The starting design was a 68-residue minibinder that laid a five-stranded sheet against a helix of its target, a dipeptidyl aminopeptidase/acylaminoacyl peptidase.

Target sequence: MYLIRNGSESIEDQIANAPEGYPDGIGEAAFHMDVWDSAVAKLVSDGMVNPEKVGIIGFSRSGWYTEFILSHSKTRYRAATVADNVQYSLGEYWLLHSDSTIRGWETIYGGPPYGATLPNWLRYSISFNIDKIHTPLLMEEMGYGITDDNEQTPPLNLMQNYELFTGLNRLGRAVELYYYPYEQHQPDHPQARLESLQRNLDWYSFWLLGSEREMPADREQYDRWRLFRLRSDKSGTIPP

Starting binder sequence: FIYEGIKEIIKRTEVYDENGRLLMEDIWFYDKDGRKMILSALYNEKGEPVVFLEDYETGDITFVPQLN

Structure prediction before any mutation:
Amino acid sequence: MYLIRNGSESIEDQIANAPEGYPDGIGEAAFHMDVWDSAVAKLVSDGMVNPEKVGIIGFSRSGWYTEFILSHSKTRYRAATVADNVQYSLGEYWLLHSDSTIRGWETIYGGPPYGATLPNWLRYSISFNIDKIHTPLLMEEMGYGITDDNEQTPPLNLMQNYELFTGLNRLGRAVELYYYPYEQHQPDHPQARLESLQRNLDWYSFWLLGSEREMPADREQYDRWRLFRLRSDKSGTIPP
Amino acid sequence: FIYEGIKEIIKRTEVYDENGRLLMEDIWFYDKDGRKMILSALYNEKGEPVVFLEDYETGDITFVPQLN
């Protein structure tokens, strides 16, 4: 559930302390993976945590860490949520069409998604590792105040995150995507906050505890989530 | 429950259902270190809260234990 920064460590220091085998900007996500996995391992070894009932959460940049962890870690997290997060995905690279997008993504992988650096994209980007995510994932995206003046064009951030949603959904994985068109990076409208917070609690309660709230505002959410659980039984995952 | 870290309250919001039952309460504040924080309570049908503290900038969440 927890962790974005390791105290005062810079991104450069995080990369310098990353586990072996994670080059360039990928070392940032790998560093956080090592920190989170090590913390879980210690809590389990101390008898403080049930290893079958561990969830993970990521907001903004930590949502990328979360998705990286879900696709690369040996630790079996049993439920996850991400909110308004960068993914450093191929879809984001091509569809956002800005210098900051291109430069930022190339810094992570050491270069573009073709030519000499294509192997880094294939190995480390979420776009080519979607099939490695088996953890139930709830995704939340904010529209930053999108108005009703163009109902025919979805917002760009929704399009970029729809890649992972579509991929996991195509694979029959447990995935939900919720969109809040009028919320900023941090939701601050009371009703939207209620919906997001309650949905996150409902997700973890369902997957970690096997519990369902009696009167959800979305009456169909548990119908969908039960279907996901039935599908996960074929993959050998035990529902909560 | 009482939370001791509030230095300056920024705003407070409450959400009710159609029958006037409290569903959620938020307090935005600055803590003693100047961090913008949100203290939230989500109430179930029995009026029992789940209380948590969120760092606005990082999104880090800490659950605040409640007794009864």

The target helix presented Pro190, Arg193, Leu194, Leu197 and Leu201, which the binder covered with largely nonpolar side chains, including Val15, Met24, Leu42 and Val50. The binder's Asp26 and Glu54 formed salt bridges with Arg193, its Tyr56 backbone hydrogen-bonded to Gln186 in a target loop, and its fifth strand reached the target's N-terminus. All structures and effects described here come from prediction rather than measurement, and real binding may differ.

The first step put valine in place of Thr13 and aspartate in place of Met24. Both original residues lay against the target's Pro190, and the methionine also covered Arg193 and Leu194. Computed binding went down sharply. No reliable bound arrangement emerged, so new contacts could not be assigned. Burying a charge on a nonpolar patch is a plausible cause, although the two substitutions were not separated. The starting design remained the current lead.

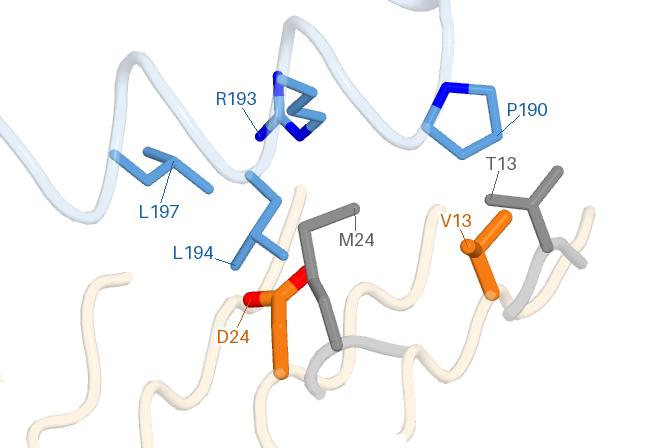
Positions 13 and 24 changing to valine and aspartate near the target's Pro190, Arg193, Leu194 and Leu197, with old side chains in gray, new ones in orange and target residues in blue. Dashes in these pictures mark polar contacts in a single prediction; the text goes by what most predictions agree on, which may be fewer bonds.

Next came isoleucine in place of Thr62, a fifth-strand residue with no consistent hold on the target. The substitution was computed to be favorable and was carried forward. Ile62 met the target's Leu3, as did the binder's Asp60, while the binder's Leu42 traded Leu201 for Gln198 on the helix. Isoleucine keeps the branched shape that suits a strand, and its added hydrocarbon probably made a better partner for leucine.

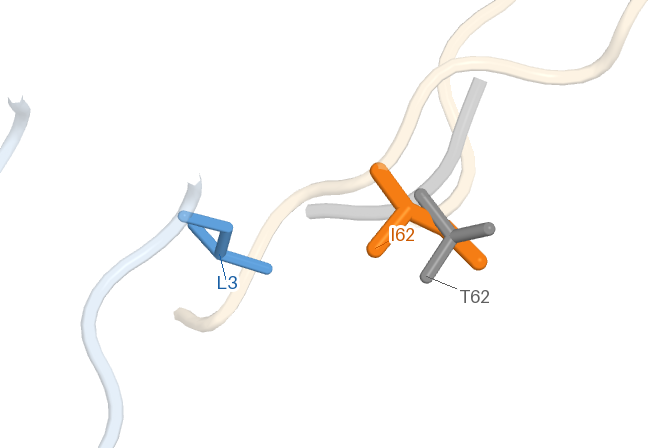
Isoleucine in place of Thr62, with the target's Leu3.

Leucine was then tried in place of the neighboring Ile61, which only grazed the target's Leu3. Computed binding stayed about level, and isoleucine was kept. Leu61 reached the target's Leu197, but the binder's Ile62 lost Leu3, so one nonpolar contact may have offset the other.

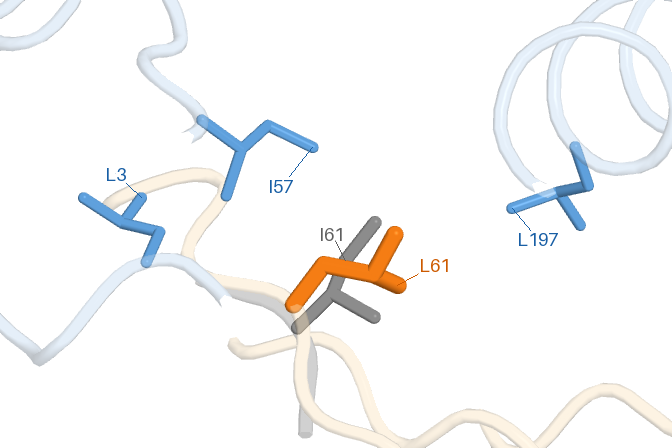
Leucine in place of Ile61, with the target's Leu3, Ile57 and Leu197.

The following step combined aspartate in place of Thr13, which rested on the target's Pro190, with phenylalanine in place of Asp55, which brushed Gln186. The pair was superior by the score and became the current lead. Each new residue touched much what its predecessor had, while the binder's Trp28 lost the target's Arg193 and its Asp60 lost Leu3. These contacts did not explain the gain.

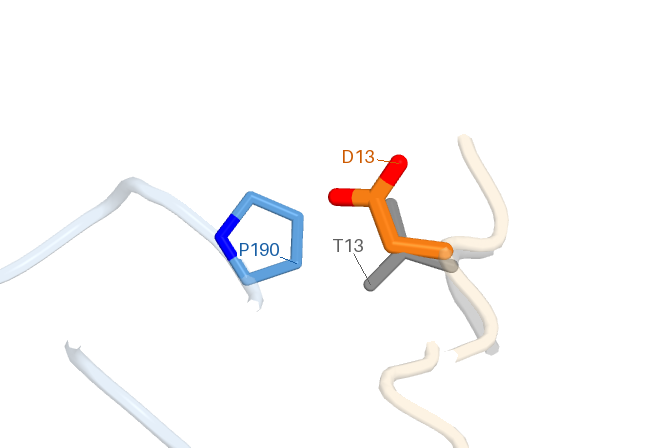
Aspartate in place of Thr13, with the target's Pro190.

Alanine was introduced in place of Ser40, Glu57 and Ile62 together. The serine hydrogen-bonded to the target's Arg193, and the other two had no persistent contact in this model of the lead. The combination was computed to be strongly unfavorable and was dropped. The binder settled differently, with Ala40 just reaching the target's Arg193 and Leu197, Ala57 grazing Gln186 and Leu42 gaining Leu194. Loss of the hydrogen bond or of the previously helpful isoleucine could have contributed.

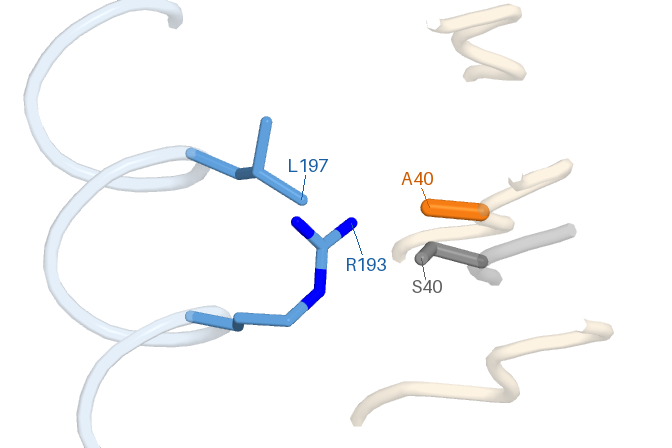
Alanine in place of Ser40, with the target's Arg193 and Leu197.

On the second strand, tyrosine was put in place of Trp28, whose ring lay against the target's Asp188. The result was comparable by the score, and tryptophan stayed. Tyr28 only skimmed Asp188 and Arg193, suggesting that close contact from the larger ring was not essential.

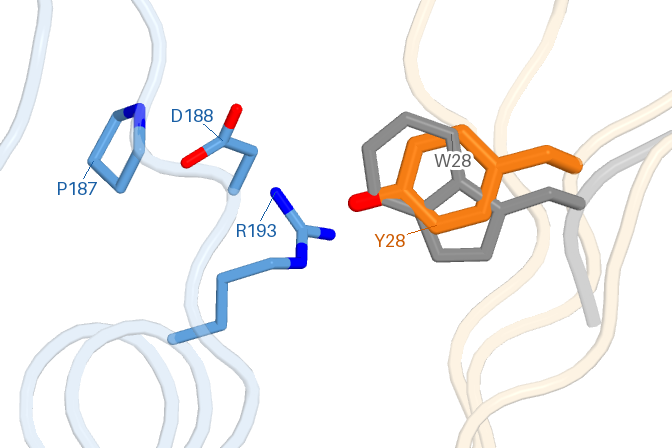
Tyrosine in place of Trp28, with the target's Pro187, Asp188 and Arg193.

Methionine in place of Leu23 altered a residue that leaned on the target's Leu194. Computed binding hardly moved, leaving the lead as it was. Met23 kept the same partner, as might be expected of a nonpolar side chain of similar size.

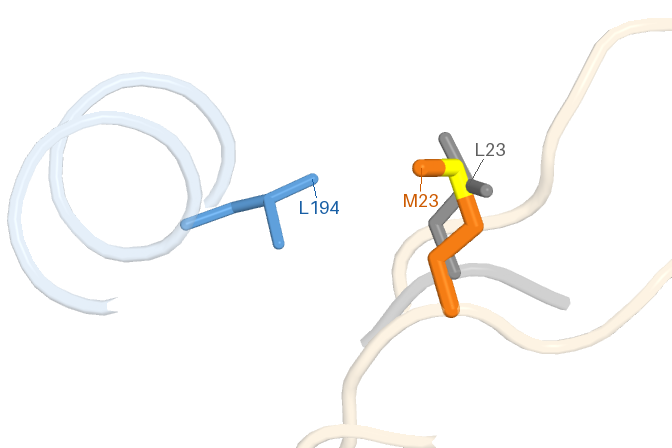
Methionine in place of Leu23, with the target's Leu194.

Position 13 was revisited with phenylalanine in place of the aspartate beside the target's Pro190. This variant was inferior by the score, so Asp13 was retained. Phe13 still touched the proline, and aromatic rings often pair well with proline, so the contact alone gave no explanation. The position may simply have suited a small polar group better.

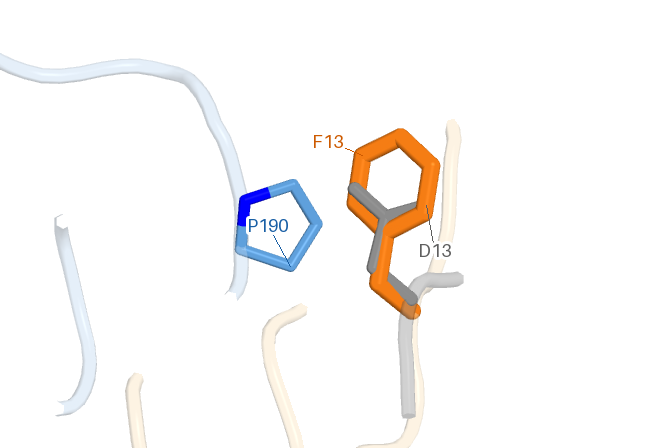
Phenylalanine in place of Asp13, with the target's Pro190.

Aspartate was then restored in place of Phe55, which made only glancing contact with the target's Gln186. The reversal was computed to be neutral, and the lead kept phenylalanine. Asp55 found no regular partner. Since the ring could be removed without evident cost, Asp13 was the likelier source of the gain when the two had arrived together.

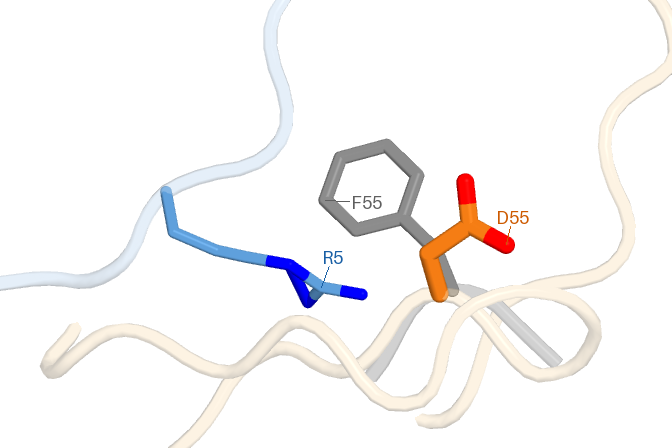
Aspartate in place of Phe55, with the target's Arg5.

The next step placed glutamate in place of Asp26 and leucine in place of Phe52. The aspartate was salt-bridged to the target's Arg193, while the phenylalanine no longer held its initial contact with Leu197. Computed binding went up, and both substitutions entered the lead. Glu26 preserved the salt bridge, and Leu52 sat against Leu197. The binder's Trp28, Leu42 and Phe63 gained the target's Arg193, Leu194 and Leu201, respectively, although Ser40 gave up its hydrogen bond. A longer acid and a smaller hydrophobic residue may together have let the sheet fit the helix more closely.

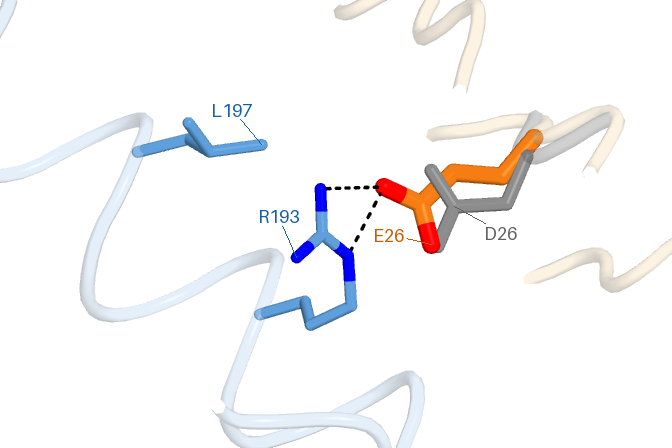
Glutamate in place of Asp26, with the target's Arg193 and Leu197.

Three substitutions followed: arginine in place of Tyr16, threonine in place of Glu54 and aspartate in place of Phe55. Of the old residues, only Glu54 engaged the target consistently, through a salt bridge to Arg193. The set was computed to be favorable and was adopted whole. Arg16 made no lasting contact, Thr54 brushed the target's Gln186 and Arg193, Asp55 brushed Gln186, and the binder's Val15 picked up Gln191. The second salt bridge was apparently dispensable. Asp55 had been neutral alone, which pointed toward position 16 or 54, but the contacts did not settle the cause.

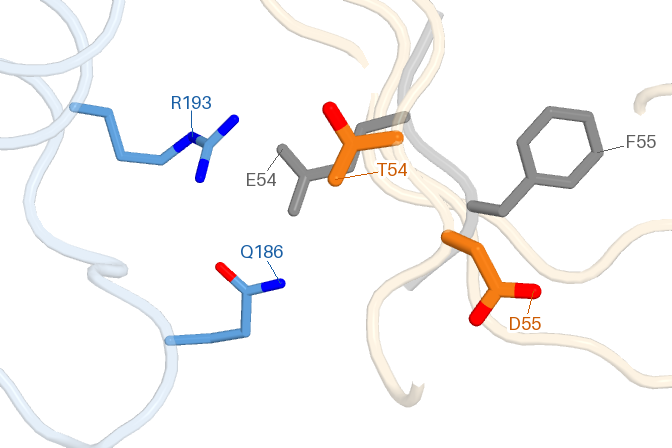
Threonine in place of Glu54 and aspartate in place of Phe55, with the target's Gln186 and Arg193.

Glutamate was tried in place of Asp60, which lay against the target's Ile4. The score did not distinguish the two, and aspartate remained. Glu60 kept the contact, so the extra methylene seemed to matter little at this edge of the interface.

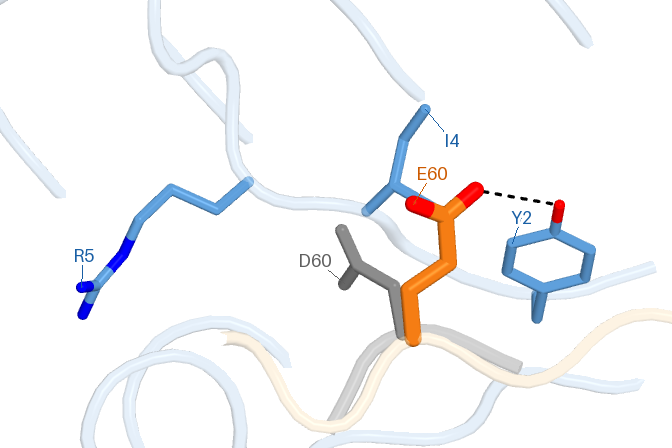
Glutamate in place of Asp60, with the target's Tyr2, Ile4 and Arg5.

Another step put lysine in place of Glu14 and tyrosine in place of both Leu23 and Leu42. Glu14 skirted the target's Pro190, Leu23 touched Leu194, and Leu42 spanned Leu194, Leu197 and Gln198. The variant was far inferior by the score and was set aside. Lys14 made no regular contact, Tyr23 kept Leu194, and Tyr42 kept only Leu197. The binder moved, gaining contacts with the target's His185 and Gln186, while its Met24 lost Pro190 and Arg193 and its Val15 lost Gln191. The rings may have been too bulky to lie between sheet and helix, though no single substitution could be blamed.

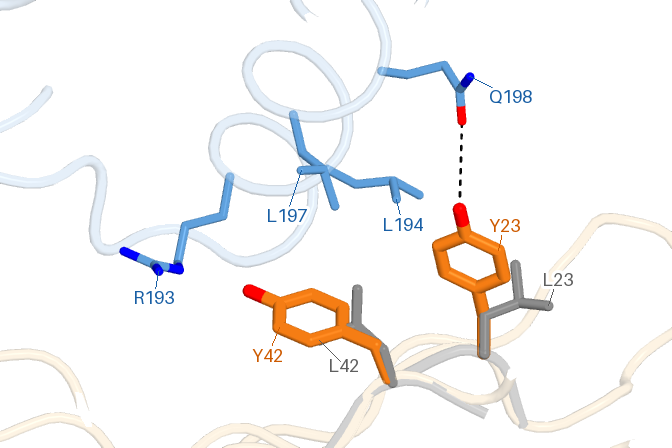
Tyrosine in place of Leu23 and Leu42, with the old binder overlaid on the new pose and the target's Arg193, Leu194, Leu197 and Gln198 shown.

Leucine in place of Met24 changed the residue that covered the target's Pro190, Arg193 and Leu194. Computed binding was essentially unchanged, and methionine stayed. Leu24 held the latter two but not the proline, and the binder's Leu42 lost Leu194. Set beside the earlier aspartate variant, this suggested that nonpolar character mattered more here than exact shape.

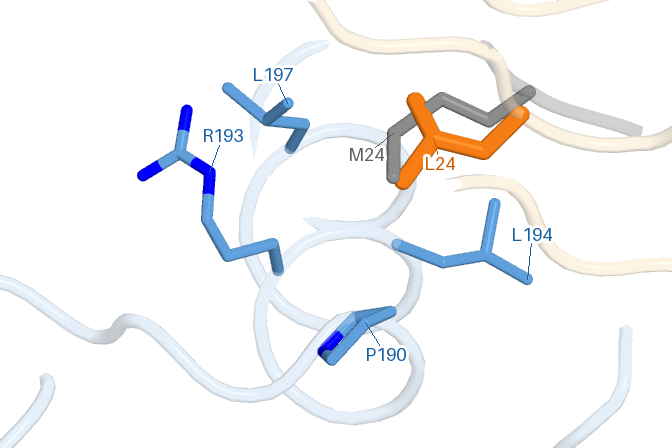
Leucine in place of Met24, with the target's Pro190, Arg193, Leu194 and Leu197.

Glutamate in place of Ile38 was paired with serine in place of Thr54. The isoleucine lay against the target's Arg193, and the threonine lightly touched Gln186 and Arg193. Computed binding went down steeply, and neither was kept. Glu38 formed a salt bridge with Arg193, but Ser54 lost touch with the target, and the binder's Trp28, Asp60 and Phe63 came away from Asp188, Ile4 and Leu201, respectively. The new ion pair probably could not repay the lost nonpolar cover, and removing two branched residues may also have loosened the sheet.

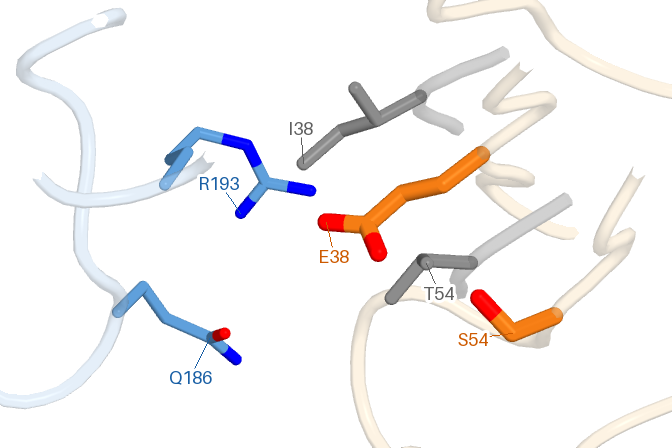
Glutamate in place of Ile38 and serine in place of Thr54, with the target's Gln186 and Arg193.

Lysine was then put in place of Ile38, the neighbor of the target's Arg193, along with methionine in place of Phe63, which touched the target's Tyr2 and Leu201. This pair was computed to be highly unfavorable, so the lead stood. Lys38 brought a positive charge close to the arginine, and Met63 held neither former partner. Among other rearrangements, the binder's Asp13 gained a salt bridge to Arg193, while its Met24, Trp28 and Asp60 lost Pro190, Asp188 and Ile4, respectively. Repulsion may have contributed, but setbacks with both charges at position 38 suggested a broader need for a nonpolar residue.

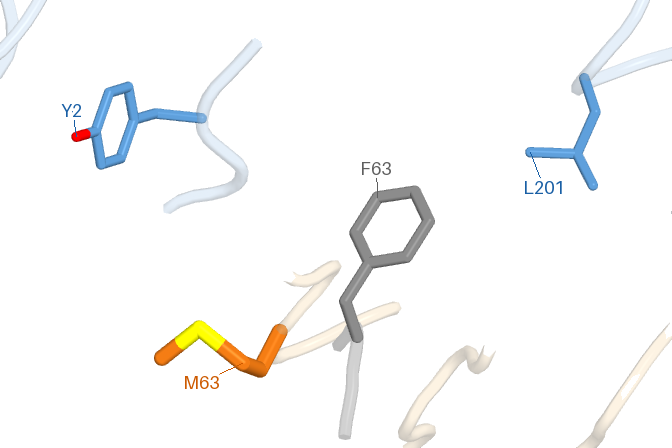
Methionine in place of Phe63, with the target's Tyr2 and Leu201.

The next pair was alanine in place of Leu42 and glutamine in place of Ile62. The leucine bridged the target's Leu194, Leu197 and Gln198, while the isoleucine now just reached the target's Ile4. By the score the variant was markedly inferior, and it was discarded. Ala42 scarcely met Leu197, and Gln62 had no stable contact. Together with the tyrosine variant, this hinted that position 42 needed a medium-sized hydrophobic residue, although losing Ile62 may have shared in the cost.

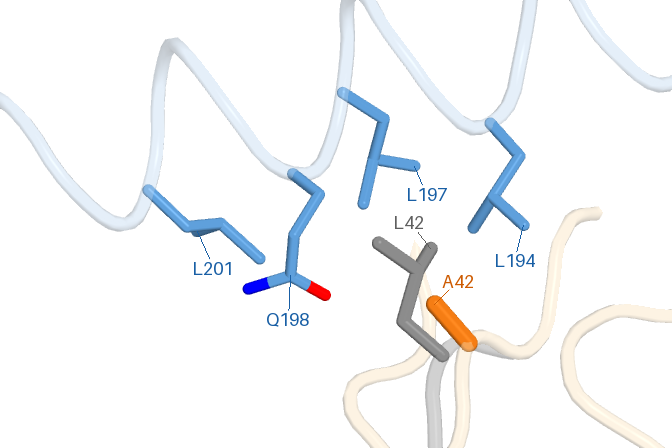
Alanine in place of Leu42, with the target's Leu194, Leu197, Gln198 and Leu201.

Glutamine in place of Leu23, beside the target's Leu194, was combined with tryptophan in place of Phe63, beside the target's Tyr2 and Leu201. Computed binding held roughly steady, and the lead was unchanged. Gln23 still touched Leu194, whereas Trp63 made no dependable contact. Unless opposing effects canceled, both positions were forgiving, which made Lys38 the likelier cause of the earlier decline with Met63.

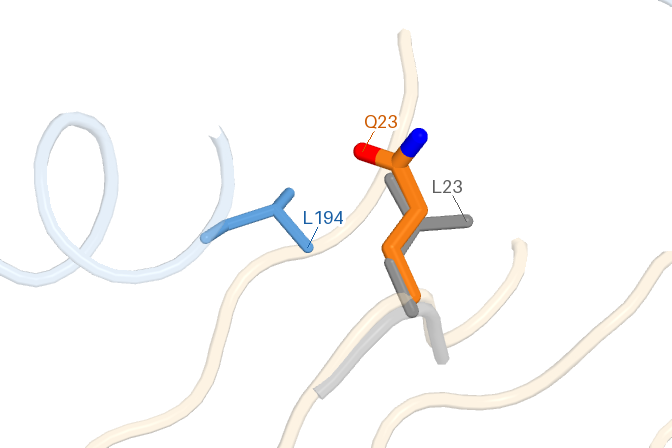
Glutamine in place of Leu23, with the target's Leu194.

The best design overall carried Asp13, Arg16, Glu26, Leu52, Thr54 and Ile62, with position 55 back at its original aspartate. It was far superior to the starting design by the score, and its interface was predicted with confidence.

Final binder sequence: FIYEGIKEIIKRDEVRDENGRLLMEEIWFYDKDGRKMILSALYNEKGEPVVLLTDYETGDIIFVPQLN

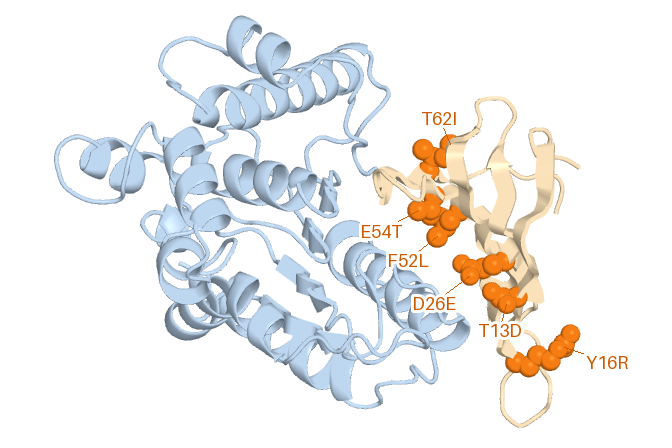
The whole final complex, with the target in pale blue, the binder in pale orange and side chains that differ from the start as orange spheres.

For this target, the predictions favored a sheet that covered the helix from Pro190 to Leu201 with medium-sized nonpolar side chains. The core of that surface was the binder's Val15, methionine or leucine at 24, Ile38 and Leu42, extended by Val50. The target's Arg193 was best served by nonpolar neighbors and an acid at binder position 26, with glutamate there favored in combination with Leu52. Aspartate was preferred beside the target's Pro190 at position 13, and isoleucine near the target's N-terminus at position 62, while the Tyr56 backbone kept its hydrogen bond to Gln186. Binder positions 23, 28, 55, 60, 61 and 63 tolerated some variation.

The predictions disfavored phenylalanine at 13 and, on the evidence of combined substitutions, aspartate at 24, either charge at 38, and a much smaller or bulkier residue at 42. Preserving close nonpolar cover of the helix appeared to serve computed binding better than adding salt bridges to Arg193.